User: What is the target, and where does the binder sit on it?

Advisor: It is a DUF2007 domain-containing protein from Bacteroidota, possibly just one domain of it. The site spans its first strand, its last helix and nearby loops.

User: The target sequence is MKRIFTGPSLVAGAITAELNDMGISPVVRNDTQSGAIAGFGGGVLDQVQLLVREDQYEQAFEVAQKFD

The starting nanobody is EVQLVESGGGLVQPGGSLRLSCAASGRSISYYVMAWFRQAPGQEREFVAGIGPSGGTTLYADSVRGRFTNSRDNSKNTLYLQMNSLRAEDTAVYYCAALEGVSLSNLELESLYDYWGQGTLVTVSS

A model of the two together, with the target as the first chain:
Amino acid sequence: MKRIFTGPSLVAGAITAELNDMGISPVVRNDTQSGAIAGFGGGVLDQVQLLVREDQYEQAFEVAQKFD
Amino acid sequence: EVQLVESGGGLVQPGGSLRLSCAASGRSISYYVMAWFRQAPGQEREFVAGIGPSGGTTLYADSVRGRFTNSRDNSKNTLYLQMNSLRAEDTAVYYCAALEGVSLSNLELESLYDYWGQGTLVTVSS
């Protein structure tokens, strides 16, 4: 699995929807945000990662790159 | 899997210039956010500059904005940092770092970067 995107869940959702239309199902990972959610008193980091298989990477990266 | 090697560090006088290079191998940097961080003796590593996979997203630390230029040449698989108007406080080990994929925010967060070079020393002294 390789990462194509890190960022807001709303944008990750848009990328996932387009990938699903192409037959690609990315893995969603809410990395480091677990620590921020569990113990912080400030703002919430809305950071999710999208990962795909290596054989899907180039196609999936092109979708993510639209938001760069 | 991407390997990063910095070069171009050295001794320079205040007001001088240096250009750092970060040569990548193993994979194209076109799939990565590329960044520079630096660490002065006894200090935490701090963000210097970051640039998105296509070059569309850029971010600079306030302390270097207007003096440093981060650029990428994907055809040579190389990241560059042009440092002008150098000051004593710019003395540090400079690291190249890579973050896989597209990232829309928080490029300054060290913990997001997966791959790091060994560093190149820049000394600014009279």

How do they meet?

Advisor: Numbering runs sequentially along each chain, without an antibody scheme. The binder's CDR3 pairs with the target strand from Lys2 to Gly7, while CDR1 and CDR2 meet target Tyr57, Phe61 and Asp68. All structures and statements about binding here are computed predictions, not measurements.

User: Binder Val102 in CDR3 forms backbone hydrogen bonds with target Ile4 and Thr6 and nestles against Phe5, Phe61, Ala64, Gln65 and Asp68. What does Val102Pro do?

Advisor: Predicted affinity falls sharply, and no reliable pose emerges. Proline lacks a backbone NH, so it probably disrupts the strand pairing.

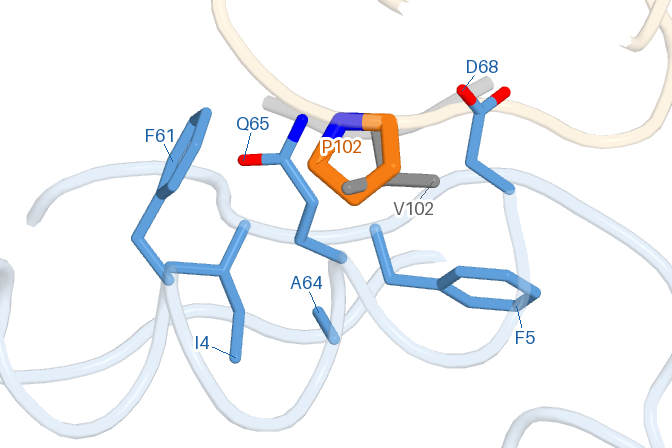
Val102Pro near target Ile4, Phe5 and Phe61, with the old side chain gray, the new one orange and target residues blue. Only one of the repeated predictions is pictured each time, with dashes for its possible hydrogen bonds; a bond that most other predictions lack is treated as absent in the text.

User: And Val102Arg, at that same site?

Advisor: It brings a large predicted loss, with the pose uncertain. Arginine keeps the NH but is probably too long and charged for this largely nonpolar hollow.

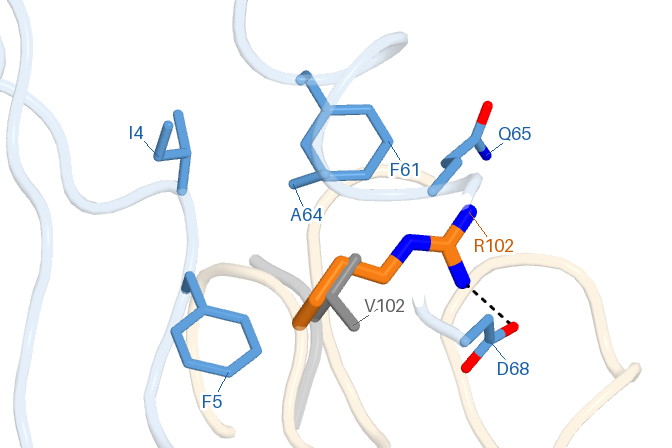
Val102Arg with target Ile4, Phe5, Phe61 and Asp68.

User: Binder Asp114 in CDR3 forms a salt bridge with target Arg3. What about Asp114Lys?

Advisor: This substitution is predicted to diminish binding greatly. The variant cannot be placed reliably, and the likely cause is an attraction turned into a repulsion.

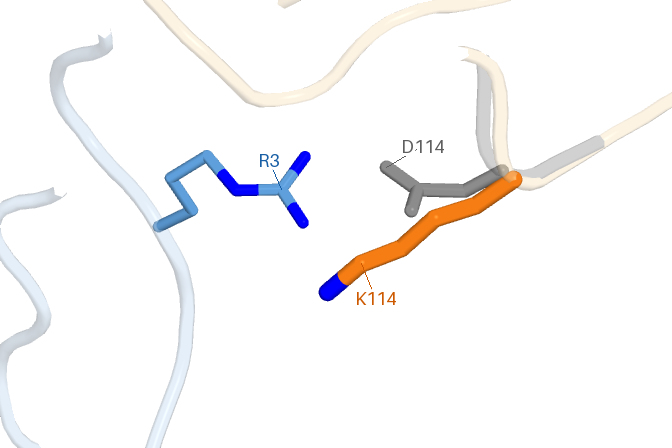
Asp114Lys, laid onto the earlier design's pose, beside target Arg3.

User: Take Glu100Ser, Leu104His and Asn106Ile together in CDR3. Glu100 lies against target Lys2, Arg3 and Tyr57 and hydrogen-bonds to Arg3's backbone. Leu104 covers target Phe5, Pro8, Val11 and Phe67 and pairs with Thr6's backbone. Asn106 grazes target Leu45 and Gln47.

Advisor: Predicted affinity falls, leaving no dependable pose. Removing an acid beside basic residues could hurt, as could putting histidine on a nonpolar patch, but the effects cannot be separated.

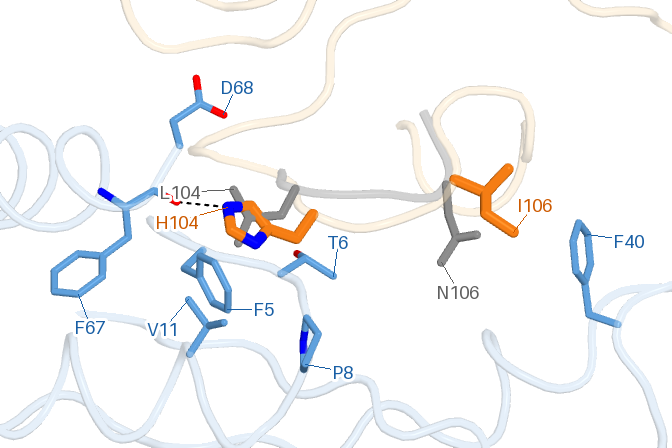
Leu104His and Asn106Ile with target Phe5, Pro8, Val11 and Phe67.

User: What about Pro53Val, Leu109Pro and Ser111Phe? Pro53 in CDR2 rests on target Phe61, while the two CDR3 residues make no lasting contact.

Advisor: The combination gives a predicted gain and becomes the current lead. Val53 keeps the Phe61 contact, Pro109 stays clear of the target, and Phe111 brushes target Ser34 and Gly35. Binder Thr57 loses a hydrogen bond to target Asp68, and Leu104 leaves target Phe67. These contacts do not explain the gain or single out one substitution.

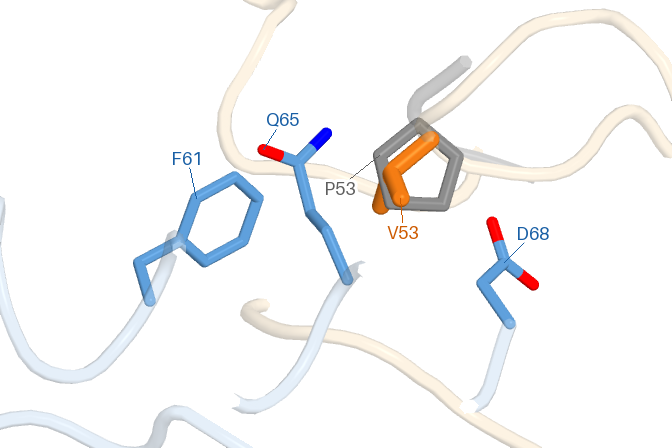
Pro53Val with target Phe61, Gln65 and Asp68.

User: In this lead, binder Tyr31 in CDR1 leans on target Tyr57 and Phe61 and hydrogen-bonds to Glu58. How do Tyr31His, Val102Ile and Leu104Phe fare, the latter two replacing residues that flank target Phe5?

Advisor: Together they are predicted to diminish binding severely, and the pose is unresolved. The larger CDR3 side chains may crowd the strand, or histidine may cover the helix poorly.

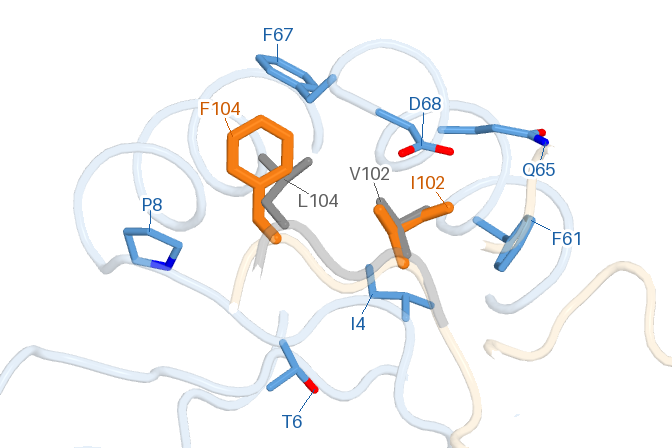
Val102Ile and Leu104Phe with target Ile4, Thr6, Pro8 and Phe61.

User: Binder Glu100 now touches target Lys2 and hydrogen-bonds with Arg3. What follows from Glu100Arg?

Advisor: A large predicted loss follows, with no trustworthy pose. A positive charge beside those two basic target residues is probably repelled.

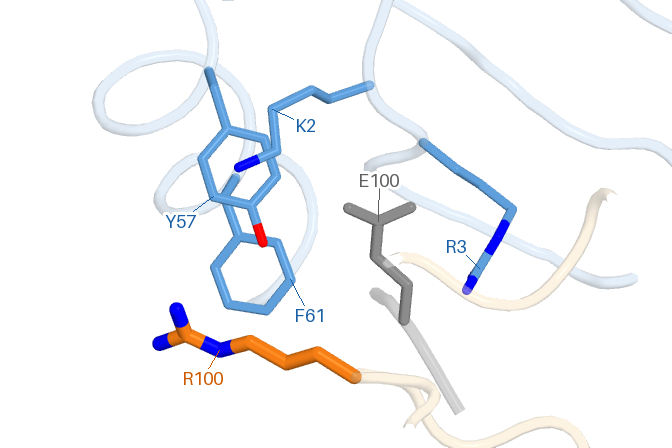
Glu100Arg with target Lys2, Arg3 and Tyr57.

User: Consider Val102Gln, Leu104Met and Phe111Thr. The first two replace the binder's strand-pairing residues, and the third removes a ring that skims target Ser34 and Gly35.

Advisor: Predicted affinity drops steeply, and the binder's placement is unclear. Polar glutamine may suit Val102's hollow badly, though any of the three could contribute.

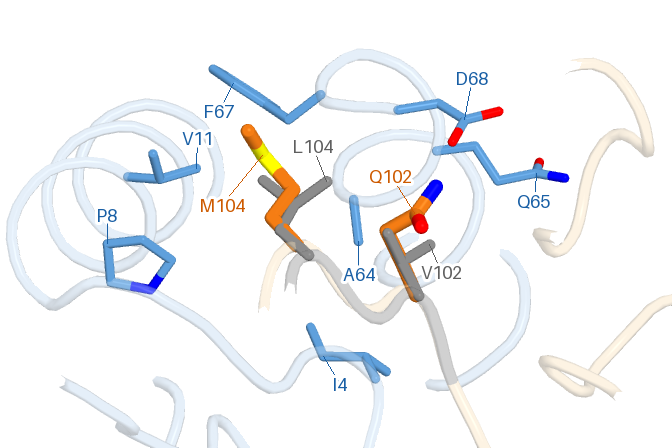
Val102Gln and Leu104Met with target Ile4, Pro8, Val11 and Ala64.

User: Binder Val53 sits against target Phe61. What does Val53Arg do?

Advisor: It is predicted to diminish binding strongly, without a credible pose. Proline and valine both fit here, suggesting that this spot favors a compact nonpolar side chain.

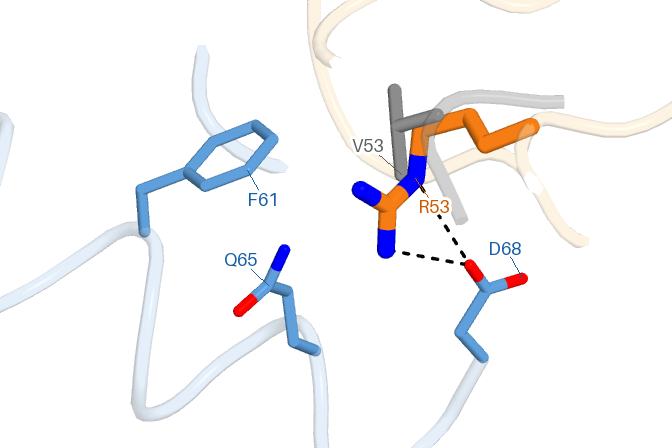
Val53Arg with target Phe61, Gln65 and Asp68.

User: Binder Arg27 in CDR1 lies near target Lys2, another positive charge. What about Arg27Trp?

Advisor: Predicted affinity is essentially unchanged, so the current lead keeps arginine. Tryptophan removes the like-charge pairing but finds no stable contact, suggesting that this position matters little.

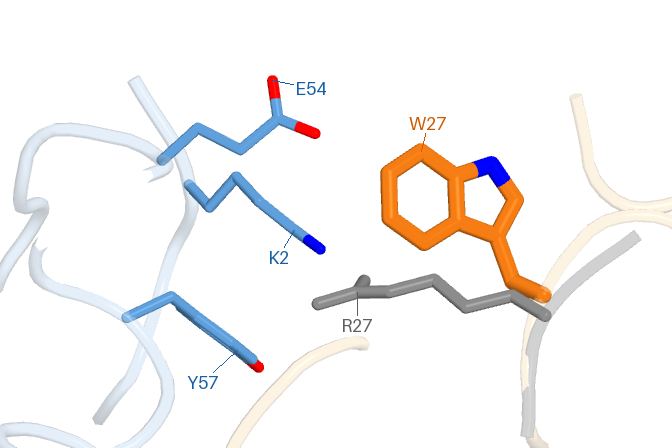
Arg27Trp with target Lys2, Glu54 and Tyr57.

User: How about Arg27Ala, Tyr31His and Gly101Ala? Arg27 neighbors target Lys2, Tyr31 lies on the target helix, and Gly101 in CDR3 lightly touches target Arg3, Ile4, Tyr57 and Phe61.

Advisor: The result is a large predicted loss with no settled pose. Histidine may weaken the helix contact, or alanine at 101 may crowd a tight junction, but neither is tested alone.

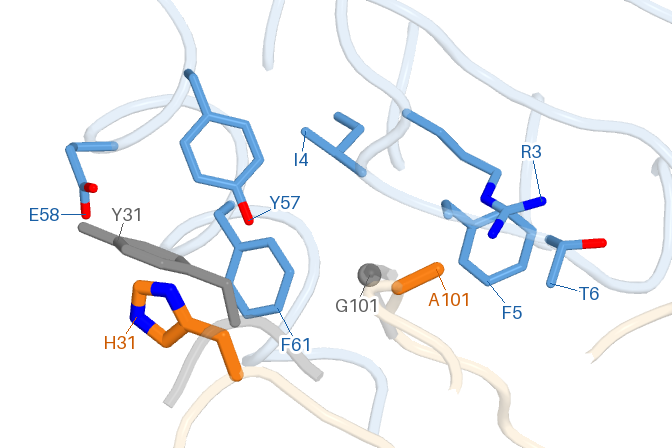
Gly101Ala and Tyr31His with target Arg3, Ile4, Tyr57 and Phe61.

User: Glu100Asp shortens the binder acid that meets target Lys2 and Arg3. What happens?

Advisor: Predicted affinity falls. Aspartate keeps the hydrogen bonds and adds contact and a salt bridge with Arg3, but no longer touches Lys2. Glutamate's reach therefore seems to matter along with its charge.

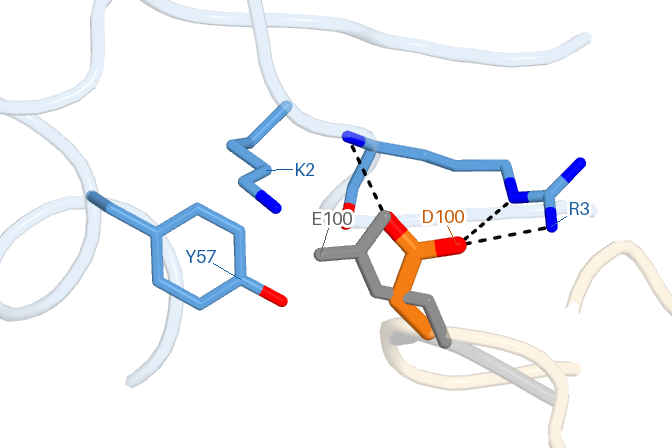
Glu100Asp with target Lys2, Arg3 and Tyr57.

User: What of Tyr31Arg, Leu104Phe and Phe111Tyr? The old residues meet the target's helix, its Phe5, Pro8 and Val11 patch, and its Ser34 and Gly35, respectively.

Advisor: This variant is predicted to diminish binding greatly, and its pose is indeterminate. Losing the ring at 31 or adding bulk at 104 are both plausible causes.

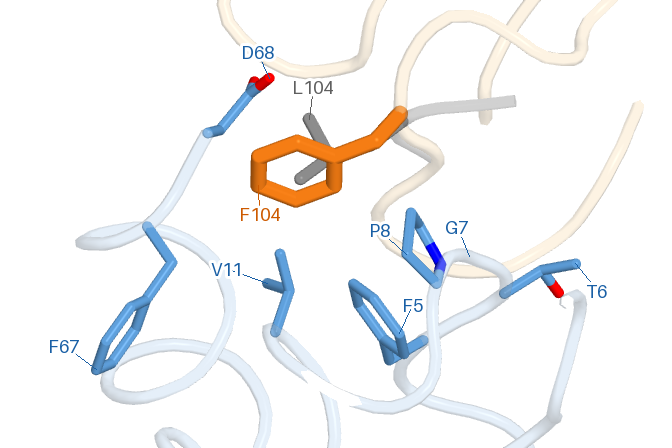
Leu104Phe with target Phe5, Pro8, Val11 and Phe67.

User: Binder Leu112 in CDR3 just reaches target Arg3 and Gln47. What does Leu112Trp do?

Advisor: It is predicted to boost binding and joins the current lead. Tryptophan settles against target Thr6 and Gln47, so its broad ring probably fills space that leucine leaves open.

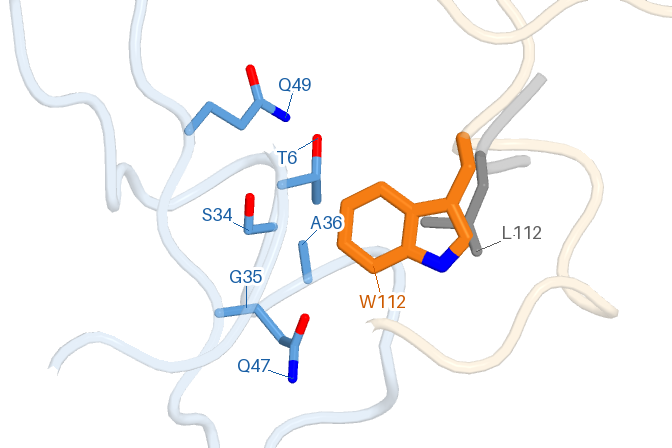
Leu112Trp with target Thr6, Ala36 and Gln47.

User: Binder Tyr31 still contacts target Tyr57, Glu58 and Phe61. What about Tyr31Ile alone?

Advisor: Predicted affinity falls sharply, and no convincing pose remains. Isoleucine offers neither an aromatic face for the two target rings nor a hydroxyl for Glu58, and both probably help.

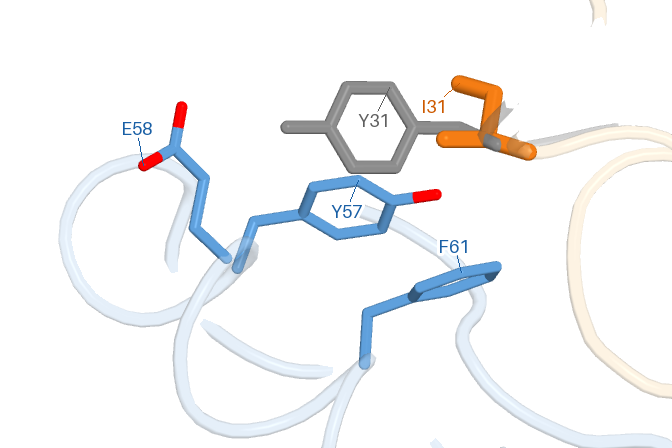
Tyr31Ile with target Tyr57, Glu58 and Phe61.

User: And Leu104Val, where the binder covers target Phe5, Pro8 and Val11 and pairs with Thr6?

Advisor: That gives a large predicted loss, although valine keeps all those contacts. Binder Val102 gains contact with target Phe61, while binder Glu1 loses its salt bridge to target Lys2 and Phe111 loses a contact with target Ile37. The shorter side chain may shift the fit, but the contacts do not readily explain so large a drop.

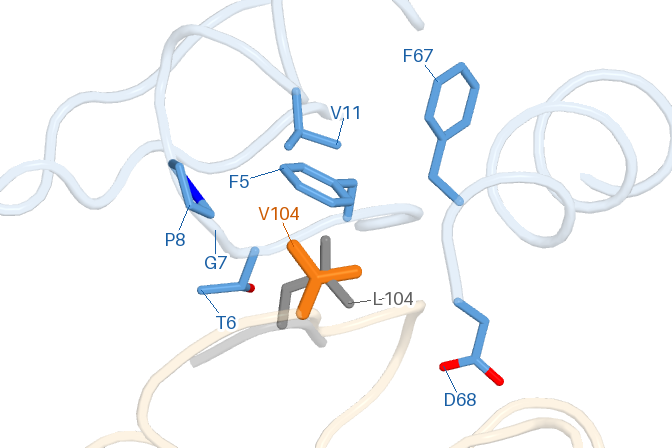
Leu104Val with target Phe5, Thr6, Pro8 and Val11.

User: Binder Gly52 in CDR2 has no consistent contact with the target. What does Gly52Lys do?

Advisor: Predicted affinity rises, and this variant becomes the current lead. Lysine forms a salt bridge with Asp68, the target's final residue, which probably accounts for the gain. Binder Leu104 also reaches Asp68, while Phe111 parts from target Ile37.

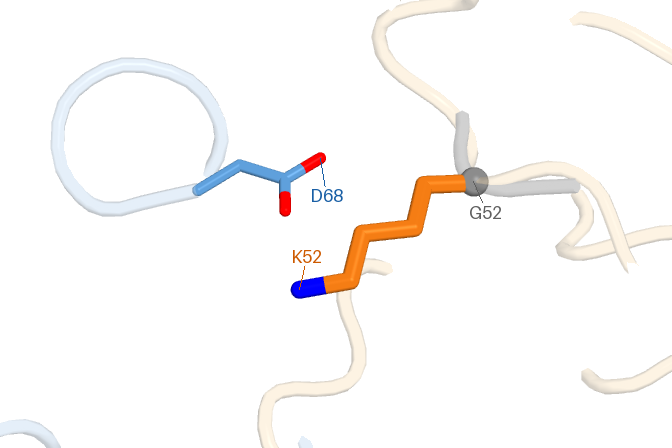
Gly52Lys beside target Asp68.

User: Take Tyr31Ala, Leu104Tyr and Ser105Arg. Tyr31 holds the target helix, Leu104 touches target Phe5, Thr6, Pro8, Val11 and Asp68, and Ser105 in CDR3 hydrogen-bonds to target Gln47.

Advisor: A large predicted loss results, with no well-defined pose. Removing the ring at 31 fits the isoleucine result, though the bulkier residues at 104 and 105 may also contribute.

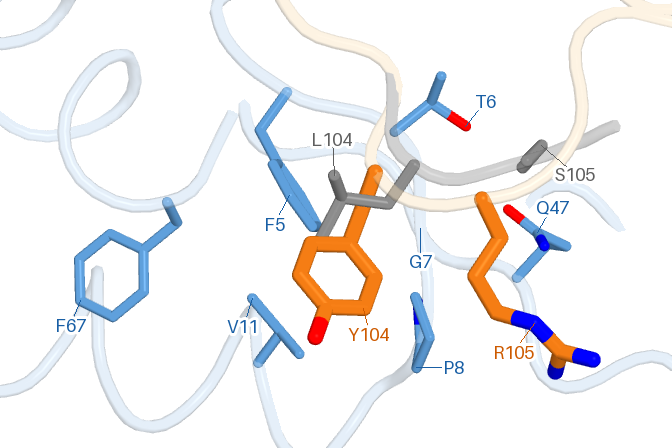
Leu104Tyr and Ser105Arg with target Phe5, Pro8, Val11 and Gln47.

User: Which design comes out best overall?

Advisor: The one carrying Gly52Lys, Pro53Val, Leu109Pro, Ser111Phe and Leu112Trp. It shows a large predicted gain over the start, with a confidently modelled interface.

Its sequence is EVQLVESGGGLVQPGGSLRLSCAASGRSISYYVMAWFRQAPGQEREFVAGIKVSGGTTLYADSVRGRFTNSRDNSKNTLYLQMNSLRAEDTAVYYCAALEGVSLSNLEPEFWYDYWGQGTLVTVSS

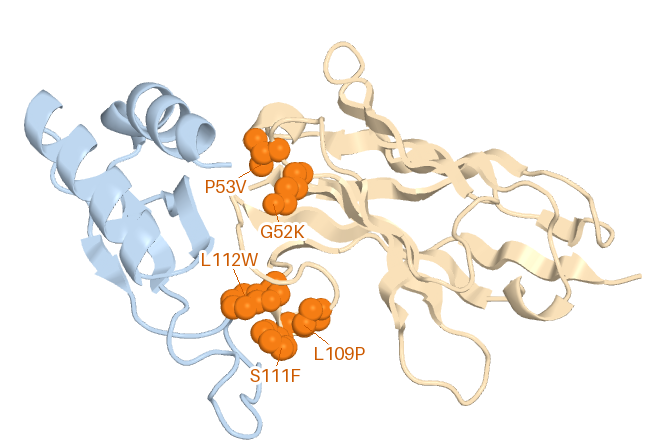
The whole final complex, with the target pale blue, the binder pale orange and side chains that differ from the start as orange spheres.

User: So what does this target want from a binder?

Advisor: The predictions favor a CDR3 that pairs with the backbone of target Ile4 and Thr6, with valine at 102 and leucine at 104 on the nonpolar surfaces around target Phe5. They also favor complementary charges: binder Glu100 and Asp114 by target Lys2 and Arg3, and binder Lys52 by target Asp68. The target's last helix suits tyrosine at binder position 31 and a compact nonpolar residue at 53, while target Thr6 and Gln47 suit a broad ring at 112.

The predictions argue against proline or arginine at binder position 102, positive charge at 53, 100 or 114, shortening Glu100 or Leu104, and giving up Tyr31. Larger residues at 102 and 104 also look unpromising, though apart from Val102Arg that evidence comes only from combined substitutions.